# Redesigning a minibinder against a Salinibacter acetyltransferase

The target was a GCN5-related N-acetyltransferase from Salinibacter, possibly just one domain of it. Its site combined helical surfaces with loops and offered aromatic, aliphatic and charged side chains. All structures and changes in binding described here came from computation, not experiment.

Target sequence: MTRQELNDEIEHLAKEVLPERAQQENYPVHFDHCFLRIAYDATVGGKWDESIDRPFKDNASTDQLETAKQRLEQMVEDPDLCHRLNEKSLEYR

Starting binder sequence: PAGAKKASKKVKKEVAKLIEESLKKVEKAKSKQEVLDILYAVDDALYDEAALFRELQKIVAKHKKALFRAKKTDEVRKVVASILKELLKKVKQ

Modelled complex:
Amino acid sequence: MTRQELNDEIEHLAKEVLPERAQQENYPVHFDHCFLRIAYDATVGGKWDESIDRPFKDNASTDQLETAKQRLEQMVEDPDLCHRLNEKSLEYR
Amino acid sequence: PAGAKKASKKVKKEVAKLIEESLKKVEKAKSKQEVLDILYAVDDALYDEAALFRELQKIVAKHKKALFRAKKTDEVRKVVASILKELLKKVKQ
Repeated sequence: MTRQELNDEIEHLAKEVLPERAQQENYPVHFDHCFLRIAYDATVGGKWDESIDRPFKDNASTDQLETAKQRLEQMVEDPDLCHRLNEKSLEYR
Repeated sequence: PAGAKKASKKVKKEVAKLIEESLKKVEKAKSKQEVLDILYAVDDALYDEAALFRELQKIVAKHKKALFRAKKTDEVRKVVASILKELLKKVKQ
């Protein structure tokens, strides 16, 4: 996938898919920027903006964008994973 | 274990001030998006304070149906104000 296609899918997952699922399922967060932060932190294994300049979409590698997309997709299918990744994200901070 | 997970008195005082200022902004906001942006700014400010962030997420979860169904600025304003007032009570305990 191109970088633009990856970023478009990431935006769709975080802005539309996950917030809608969080209305109906037990997720630890509810807003698009929260899901992005969880996915980005999970991708780098730490507080993401300490290693990658903002914005993530422009400065992450293509492999990091692909990993972030995969984490968002996994969180759609598995709210418990979202809880675990959010707890790790909070621990980084 | 309580100290590592619990917000300090200084942090609670700073957060209470942020919430009070945010409530004033919510009263003056002229659009749905402007009201939501105020809530998002509080959410972002709390992410480094895990205990208070978790309290905010519990409160948001209680209001999530009303928040995501609100269409008009005044409807969103009322829901966001309720969330912030409830958080303020928790912070001032």

The 93-residue binder approached through its second and third helices and the loop between them. Helix 2 lay against target Phe31, His33 and Arg37, and the loop reached target Arg93. Helix 3 ran from target Glu87 and Leu90, past Val29 and His30, to Gln23. Each round was built on, and compared with, the best design so far, called the working design.

## Round 1: L67A

L67A ranked far worse and was dropped. Binder Leu67, in helix 3, had packed against target Phe31, and with alanine no reliable pose emerged. A methyl group probably left too little hydrophobic surface against that ring.

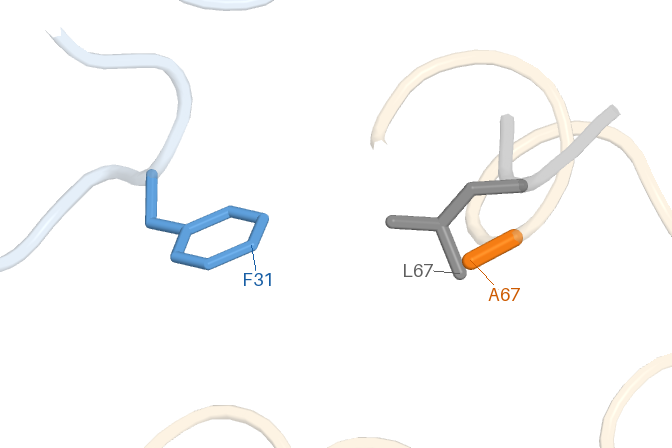
L67A near target Phe31, with the variant overlaid on the earlier pose, the old side chain gray, the new one orange and target residues blue. Only one of the repeated predictions is pictured each time, with dashes for its possible hydrogen bonds; some don't hold up in repeat predictions, and the text doesn't count them.

## Round 2: Y47Q

Y47Q was predicted to be beneficial and gave the new working design. In the binder's loop, Tyr47 had touched target Arg37, Ser89, Leu90 and Arg93 and hydrogen-bonded to Asn86 and Ser89. Glutamine engaged only Arg37, by packing and through a hydrogen bond, for which its amide oxygen is a natural acceptor. Binder Asp48 gained a salt bridge to target Lys47, while binder Val60 lost target Phe31. The loop may have settled better without the tyrosine.

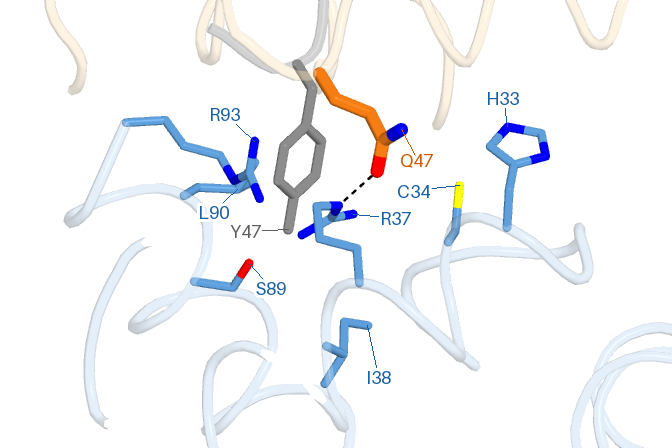
Y47Q among target His33, Arg37, Ser89, Leu90 and Arg93.

## Round 3: Q93A

Q93A was predicted to be neutral and was not kept. Neither side chain at the binder's C-terminus made lasting contact with the target.

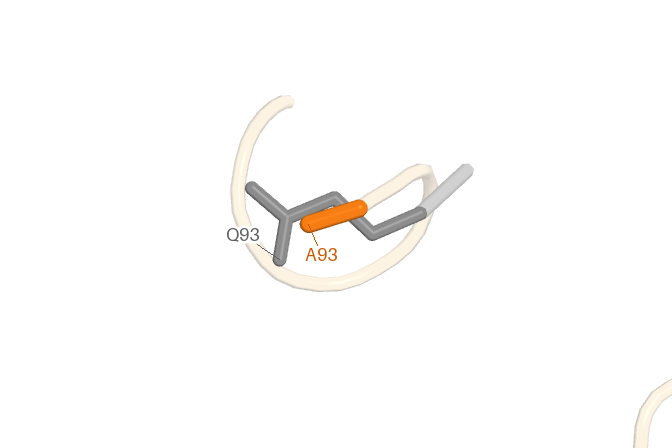
Q93A, with no target residue near enough to draw.

## Round 4: D44E

D44E ranked better and was carried forward. In the working design, binder Asp44 on helix 2 packed against target His33, and glutamate did likewise, while binder Gln47 lost its hydrogen bond to target Arg37. These contacts did not explain the gain, although glutamate is generally more comfortable in a helix.

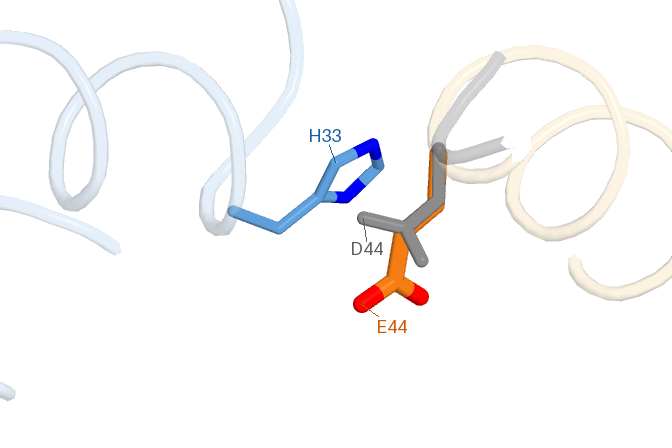
D44E beside target His33.

## Round 5: E44R+R54Q+F68Y

E44R+R54Q+F68Y was expected to be a much weaker binder and was discarded. Binder Arg44 kept the packing on target His33 and added a hydrogen bond, and Tyr68 lay on target Gln23 as phenylalanine had. At binder position 54, glutamine gave up the arginine's salt bridge to target Glu87 and only grazed Leu90, which binder Ala50 also lost. Loosening this end of helix 3 was a plausible cause, but no substitution was tested alone.

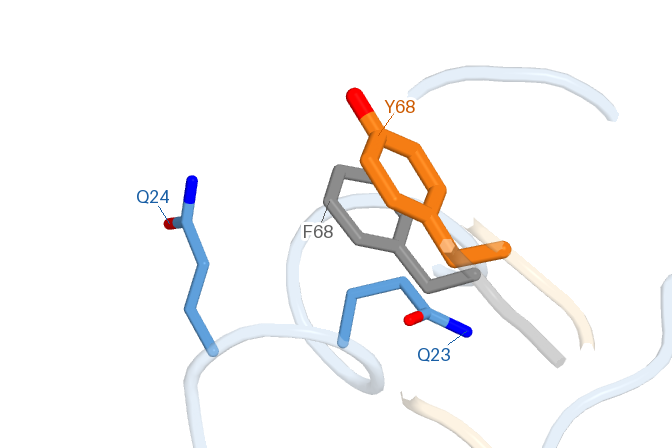
F68Y beside target Gln23 and Gln24.

## Round 6: Q47Y

Q47Y was computed to be strongly unfavorable, so glutamine stayed. The restored tyrosine packed on target Cys34 as well as Arg37, but binder Asp48 lost its salt bridge to target Arg93. As in round 2, the tyrosine touched more of the target and ranked lower.

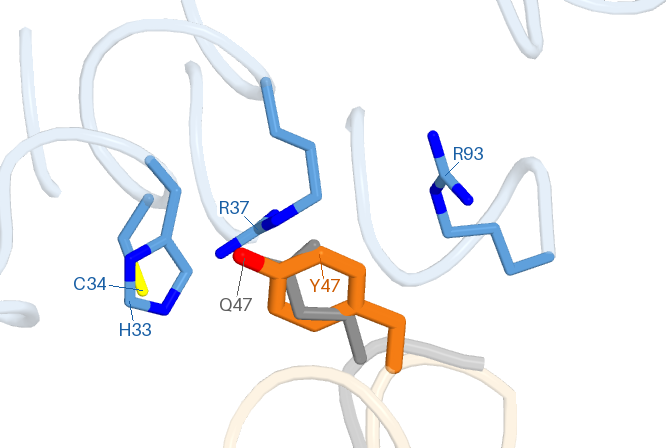
Q47Y near target His33, Cys34, Arg37 and Arg93.

## Round 7: E14K+Q47M+F53Y

E14K+Q47M+F53Y ranked worse and was set aside. Binder position 14, in helix 1, stayed off the interface, and Met47 packed on target Arg37 as glutamine had. On helix 3, binder Phe53 had touched target Val29, Cys34 and Leu90; tyrosine kept Leu90 but otherwise engaged Arg37, with a hydrogen bond. Binder Lys64 gained target His30, while binder Asp43 and Ala50 lost their packing on target His33 and Leu90, respectively. The blame could not be assigned to one substitution.

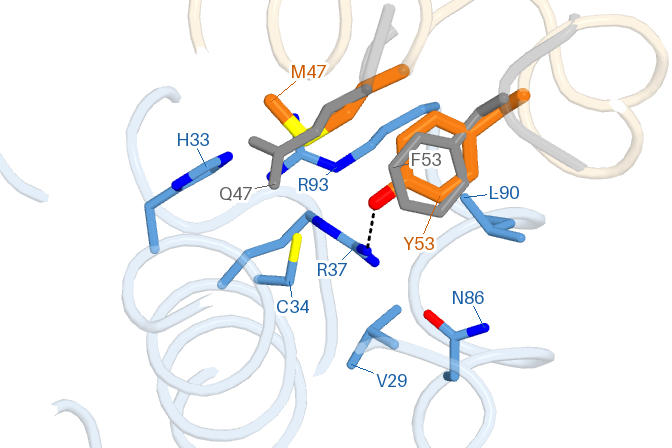
F53Y and Q47M near target Val29, Cys34, Arg37 and Leu90.

## Round 8: Q47Y+F53Y+V60I

Q47Y+F53Y+V60I was predicted to bind more weakly and was also left behind. Binder Tyr47 packed on target Arg37, and Tyr53 again hydrogen-bonded to it while touching Val29 and Leu90. Binder Ile60 extended the valine's contact from target His30 to Phe31, and binder Gln57 gained target Val29. However, binder Asp43 no longer packed on target Phe31 or His33, nor binder Ala50 on target Leu90. The losses shared with round 7 hinted that Tyr53 displaced its neighbors, though Tyr47 was already a liability.

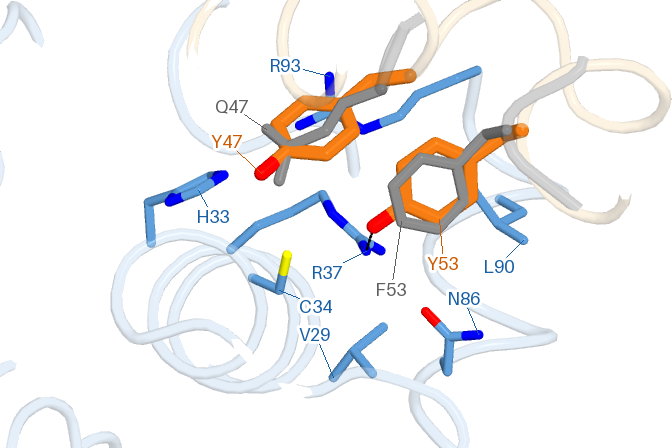
F53Y and Q47Y near target Val29, His33, Arg37 and Leu90.

## Round 9: L39F

L39F ranked about level with the working design and was not adopted. Either side chain on binder helix 2 packed against target Phe31, and binder Gln47 regained its hydrogen bond to target Arg37. An aromatic partner for Phe31 apparently offered nothing over leucine.

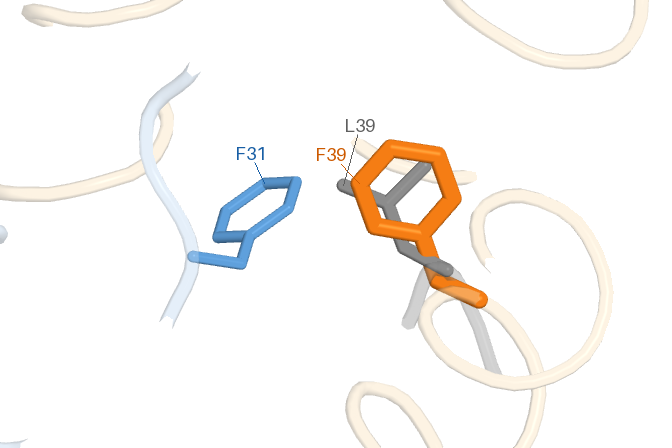
L39F against target Phe31.

## Round 10: Q47W

Q47W was computed to be neutral, leaving glutamine in place. Tryptophan spread beyond target Arg37 to His33, Cys34 and Arg93, and binder Gln57 gained a hydrogen bond to target His30. Meanwhile, binder Asp48 lost its salt bridges to target Lys47 and Arg93, and binder Arg54 left target Leu90. The added packing may have offset those losses. Bulk alone therefore could not explain the tyrosine's poor showing here.

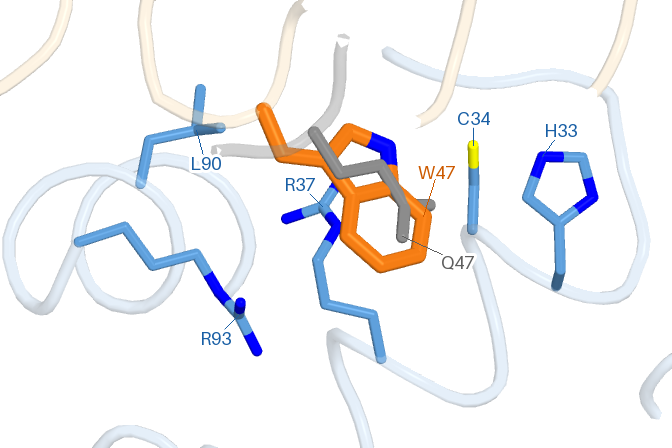
Q47W among target His33, Cys34, Arg37 and Arg93.

## Round 11: Q47R+R54M+K64S

Q47R+R54M+K64S was predicted to be severely deleterious and was dropped. The complex could not be modelled with confidence, so the new contacts were unknown. The substitutions placed a positive charge near target Arg37, removed the charge that had paired with target Glu87, and shortened binder Lys64, which had hydrogen-bonded to the backbone of target Ala22 and Glu25. Any of these might have contributed.

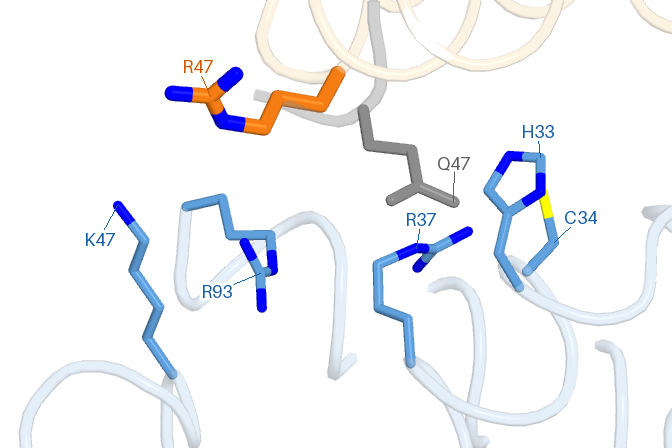
Q47R near target Arg37, Lys47 and Arg93.

## Round 12: D48W

D48W ranked much worse and was not retained. Asp48, in the binder's loop, had formed salt bridges with target Lys47 and Arg93, whereas tryptophan merely packed on Arg93. Binder Ala50 lost target Leu90, and hydrogen bonds gained from binder Gln47 to target Arg37 and binder Gln57 to target His30 did not compensate. A small acid probably suited this basic patch better, although round 10 showed that losing the salt bridges was not always costly.

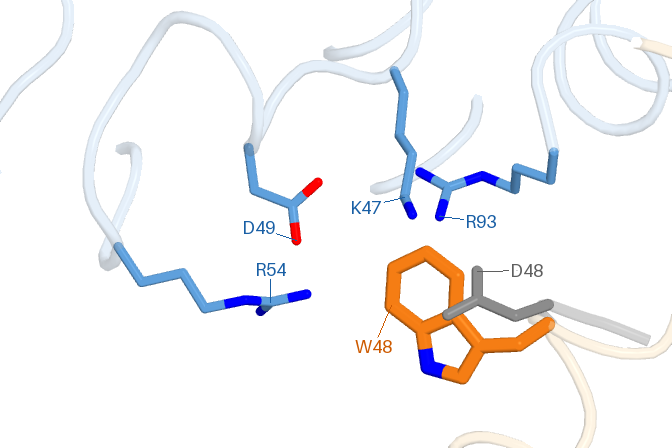
D48W near target Lys47, Asp49 and Arg93.

## Round 13: K64R

With K64R the design was expected to be a far weaker binder, so lysine remained. Binder Lys64 had reached from helix 3 to the backbone of target Ala22 and Glu25, while arginine bonded only to Ala22. Binder Gln57 gained a hydrogen bond to target His30, and binder Arg54 lost target Leu90. Since the charge was unchanged, geometry was the likelier cause: a compact ammonium group may fit between backbone carbonyls better than a flat guanidinium.

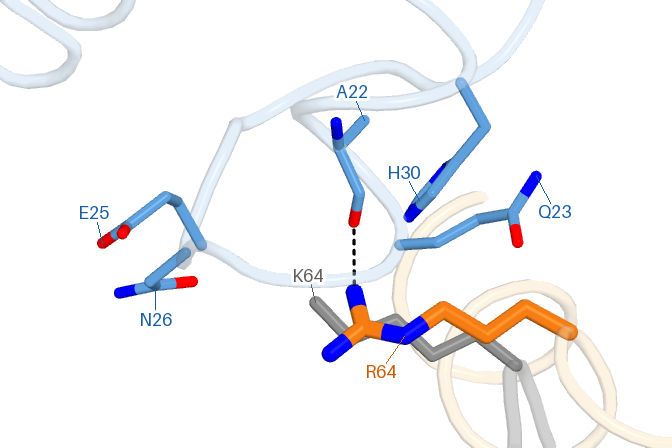
K64R near target Ala22, Gln23 and Glu25.

## Round 14: A61Q

A61Q left the ranking essentially unchanged and was not kept. Binder Ala61, on helix 3, had only brushed target His30, and glutamine hydrogen-bonded to it. That bond may have been worth little more than the bonds to water it replaced.

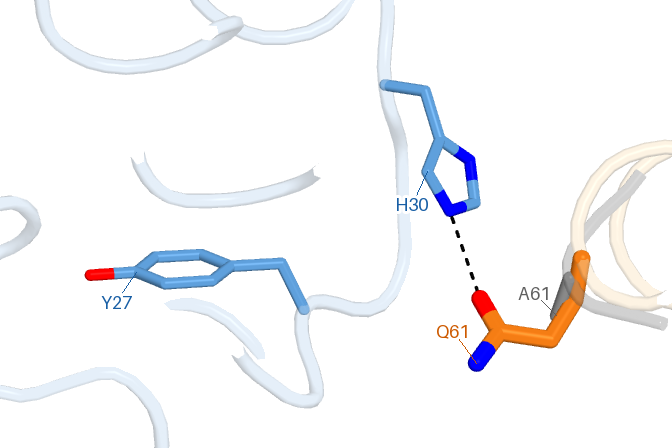
A61Q near target Tyr27 and His30.

## Round 15: I38V+D43S+F53Q

I38V+D43S+F53Q was predicted to bind more tightly and became the working design. Binder position 38 made no lasting target contact with either side chain. Also on helix 2, Ser43 preserved the aspartate's packing on target Phe31 and His33 and its hydrogen bond to His33, without the charge. Binder Gln53 gave up the phenylalanine's packing and only skimmed target Cys34, Arg37 and Leu90. Binder Gln47 now packed on target His33 and hydrogen-bonded to Arg37, although binder Asp48 came close to the like-charged target Asp49. Smaller side chains may have let the surfaces settle together, but no single substitution could be credited.

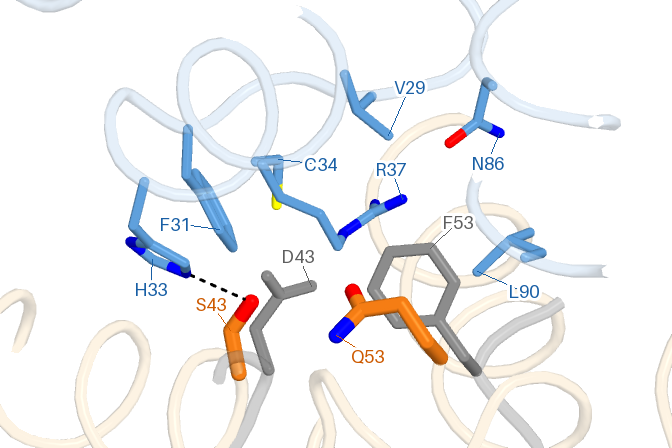
D43S and F53Q near target Phe31, His33, Cys34, Arg37 and Leu90.

## Round 16: L52F

L52F was predicted to be neutral and was passed over. Binder position 52, on helix 3, stayed clear of the target. The close approach of binder Asp48 to target Asp49 disappeared, with no evident benefit.

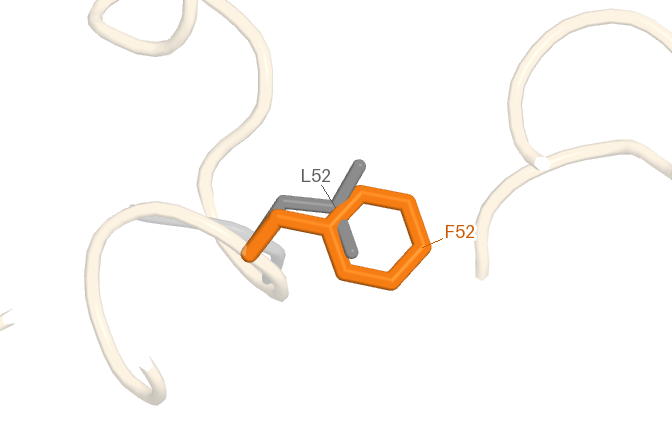
L52F, with no target residue close enough to show.

## Round 17: D37E

D37E ranked about the same and was not taken up. Neither acid at this position on binder helix 2 engaged the target steadily.

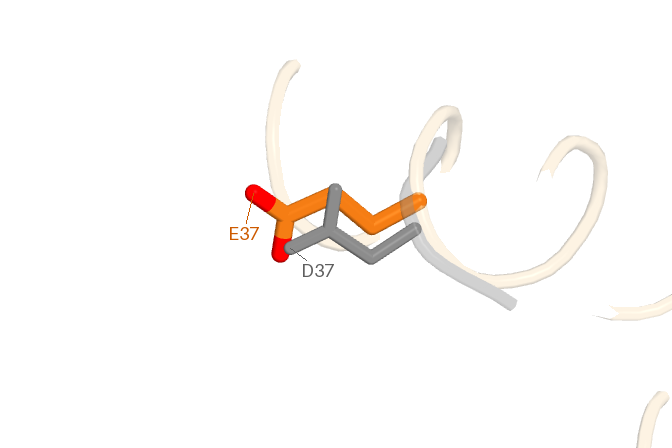
D37E, with no target residue within drawing range.

## Round 18: H63N

H63N was computed to make no real difference, so histidine stayed. Although on binder helix 3, neither side chain held a contact with the target.

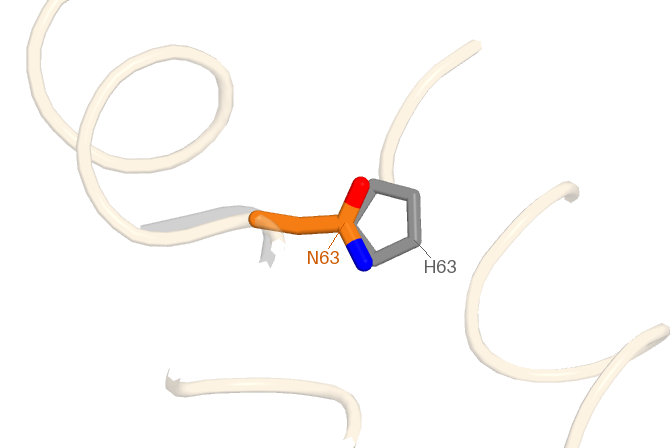
H63N, with no target residue near enough to appear.

## The final design and what this target wants

The best design came from round 15 and carried I38V+D43S+D44E+Y47Q+F53Q. It ranked far better than the start, and its interface was predicted with confidence.

Final binder sequence: PAGAKKASKKVKKEVAKLIEESLKKVEKAKSKQEVLDVLYAVSEALQDEAALQRELQKIVAKHKKALFRAKKTDEVRKVVASILKELLKKVKQ

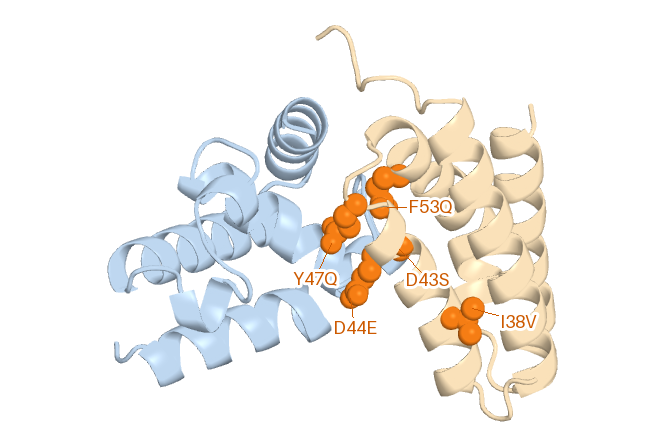
The final complex, with the target pale blue, the binder pale orange and the side chains that differ from the start as orange spheres.

The predictions favored hydrophobic cover for target Phe31, from binder Leu39, Tyr40 and Val60. Position 39 tolerated phenylalanine, and Leu67 should keep its bulk, even though it was not among the final steady contacts. Against target His33, they favored glutamate over aspartate at binder position 44 and accepted serine as the hydrogen-bonding partner at 43. In the binder's loop, they preferred glutamine at 47, facing target Arg37, and aspartate at 48, between target Lys47 and Arg93.

Along binder helix 3, the preferred designs kept Ala50 on target Leu90, Arg54 paired with target Glu87, and Phe68 on target Gln23, while Gln57 ended up hydrogen-bonded to target His30. Binder position 64 called for lysine against the backbone of target Ala22 and Glu25, whereas 53 did not need a ring.

The predictions argued against binder Tyr47, Trp48, Arg64 and Ala67 and, less certainly because they came only in combinations, against Tyr53 or replacing Arg54. Lone substitutions away from the interface changed little, and extra contacts at the interface were no guarantee of tighter predicted binding.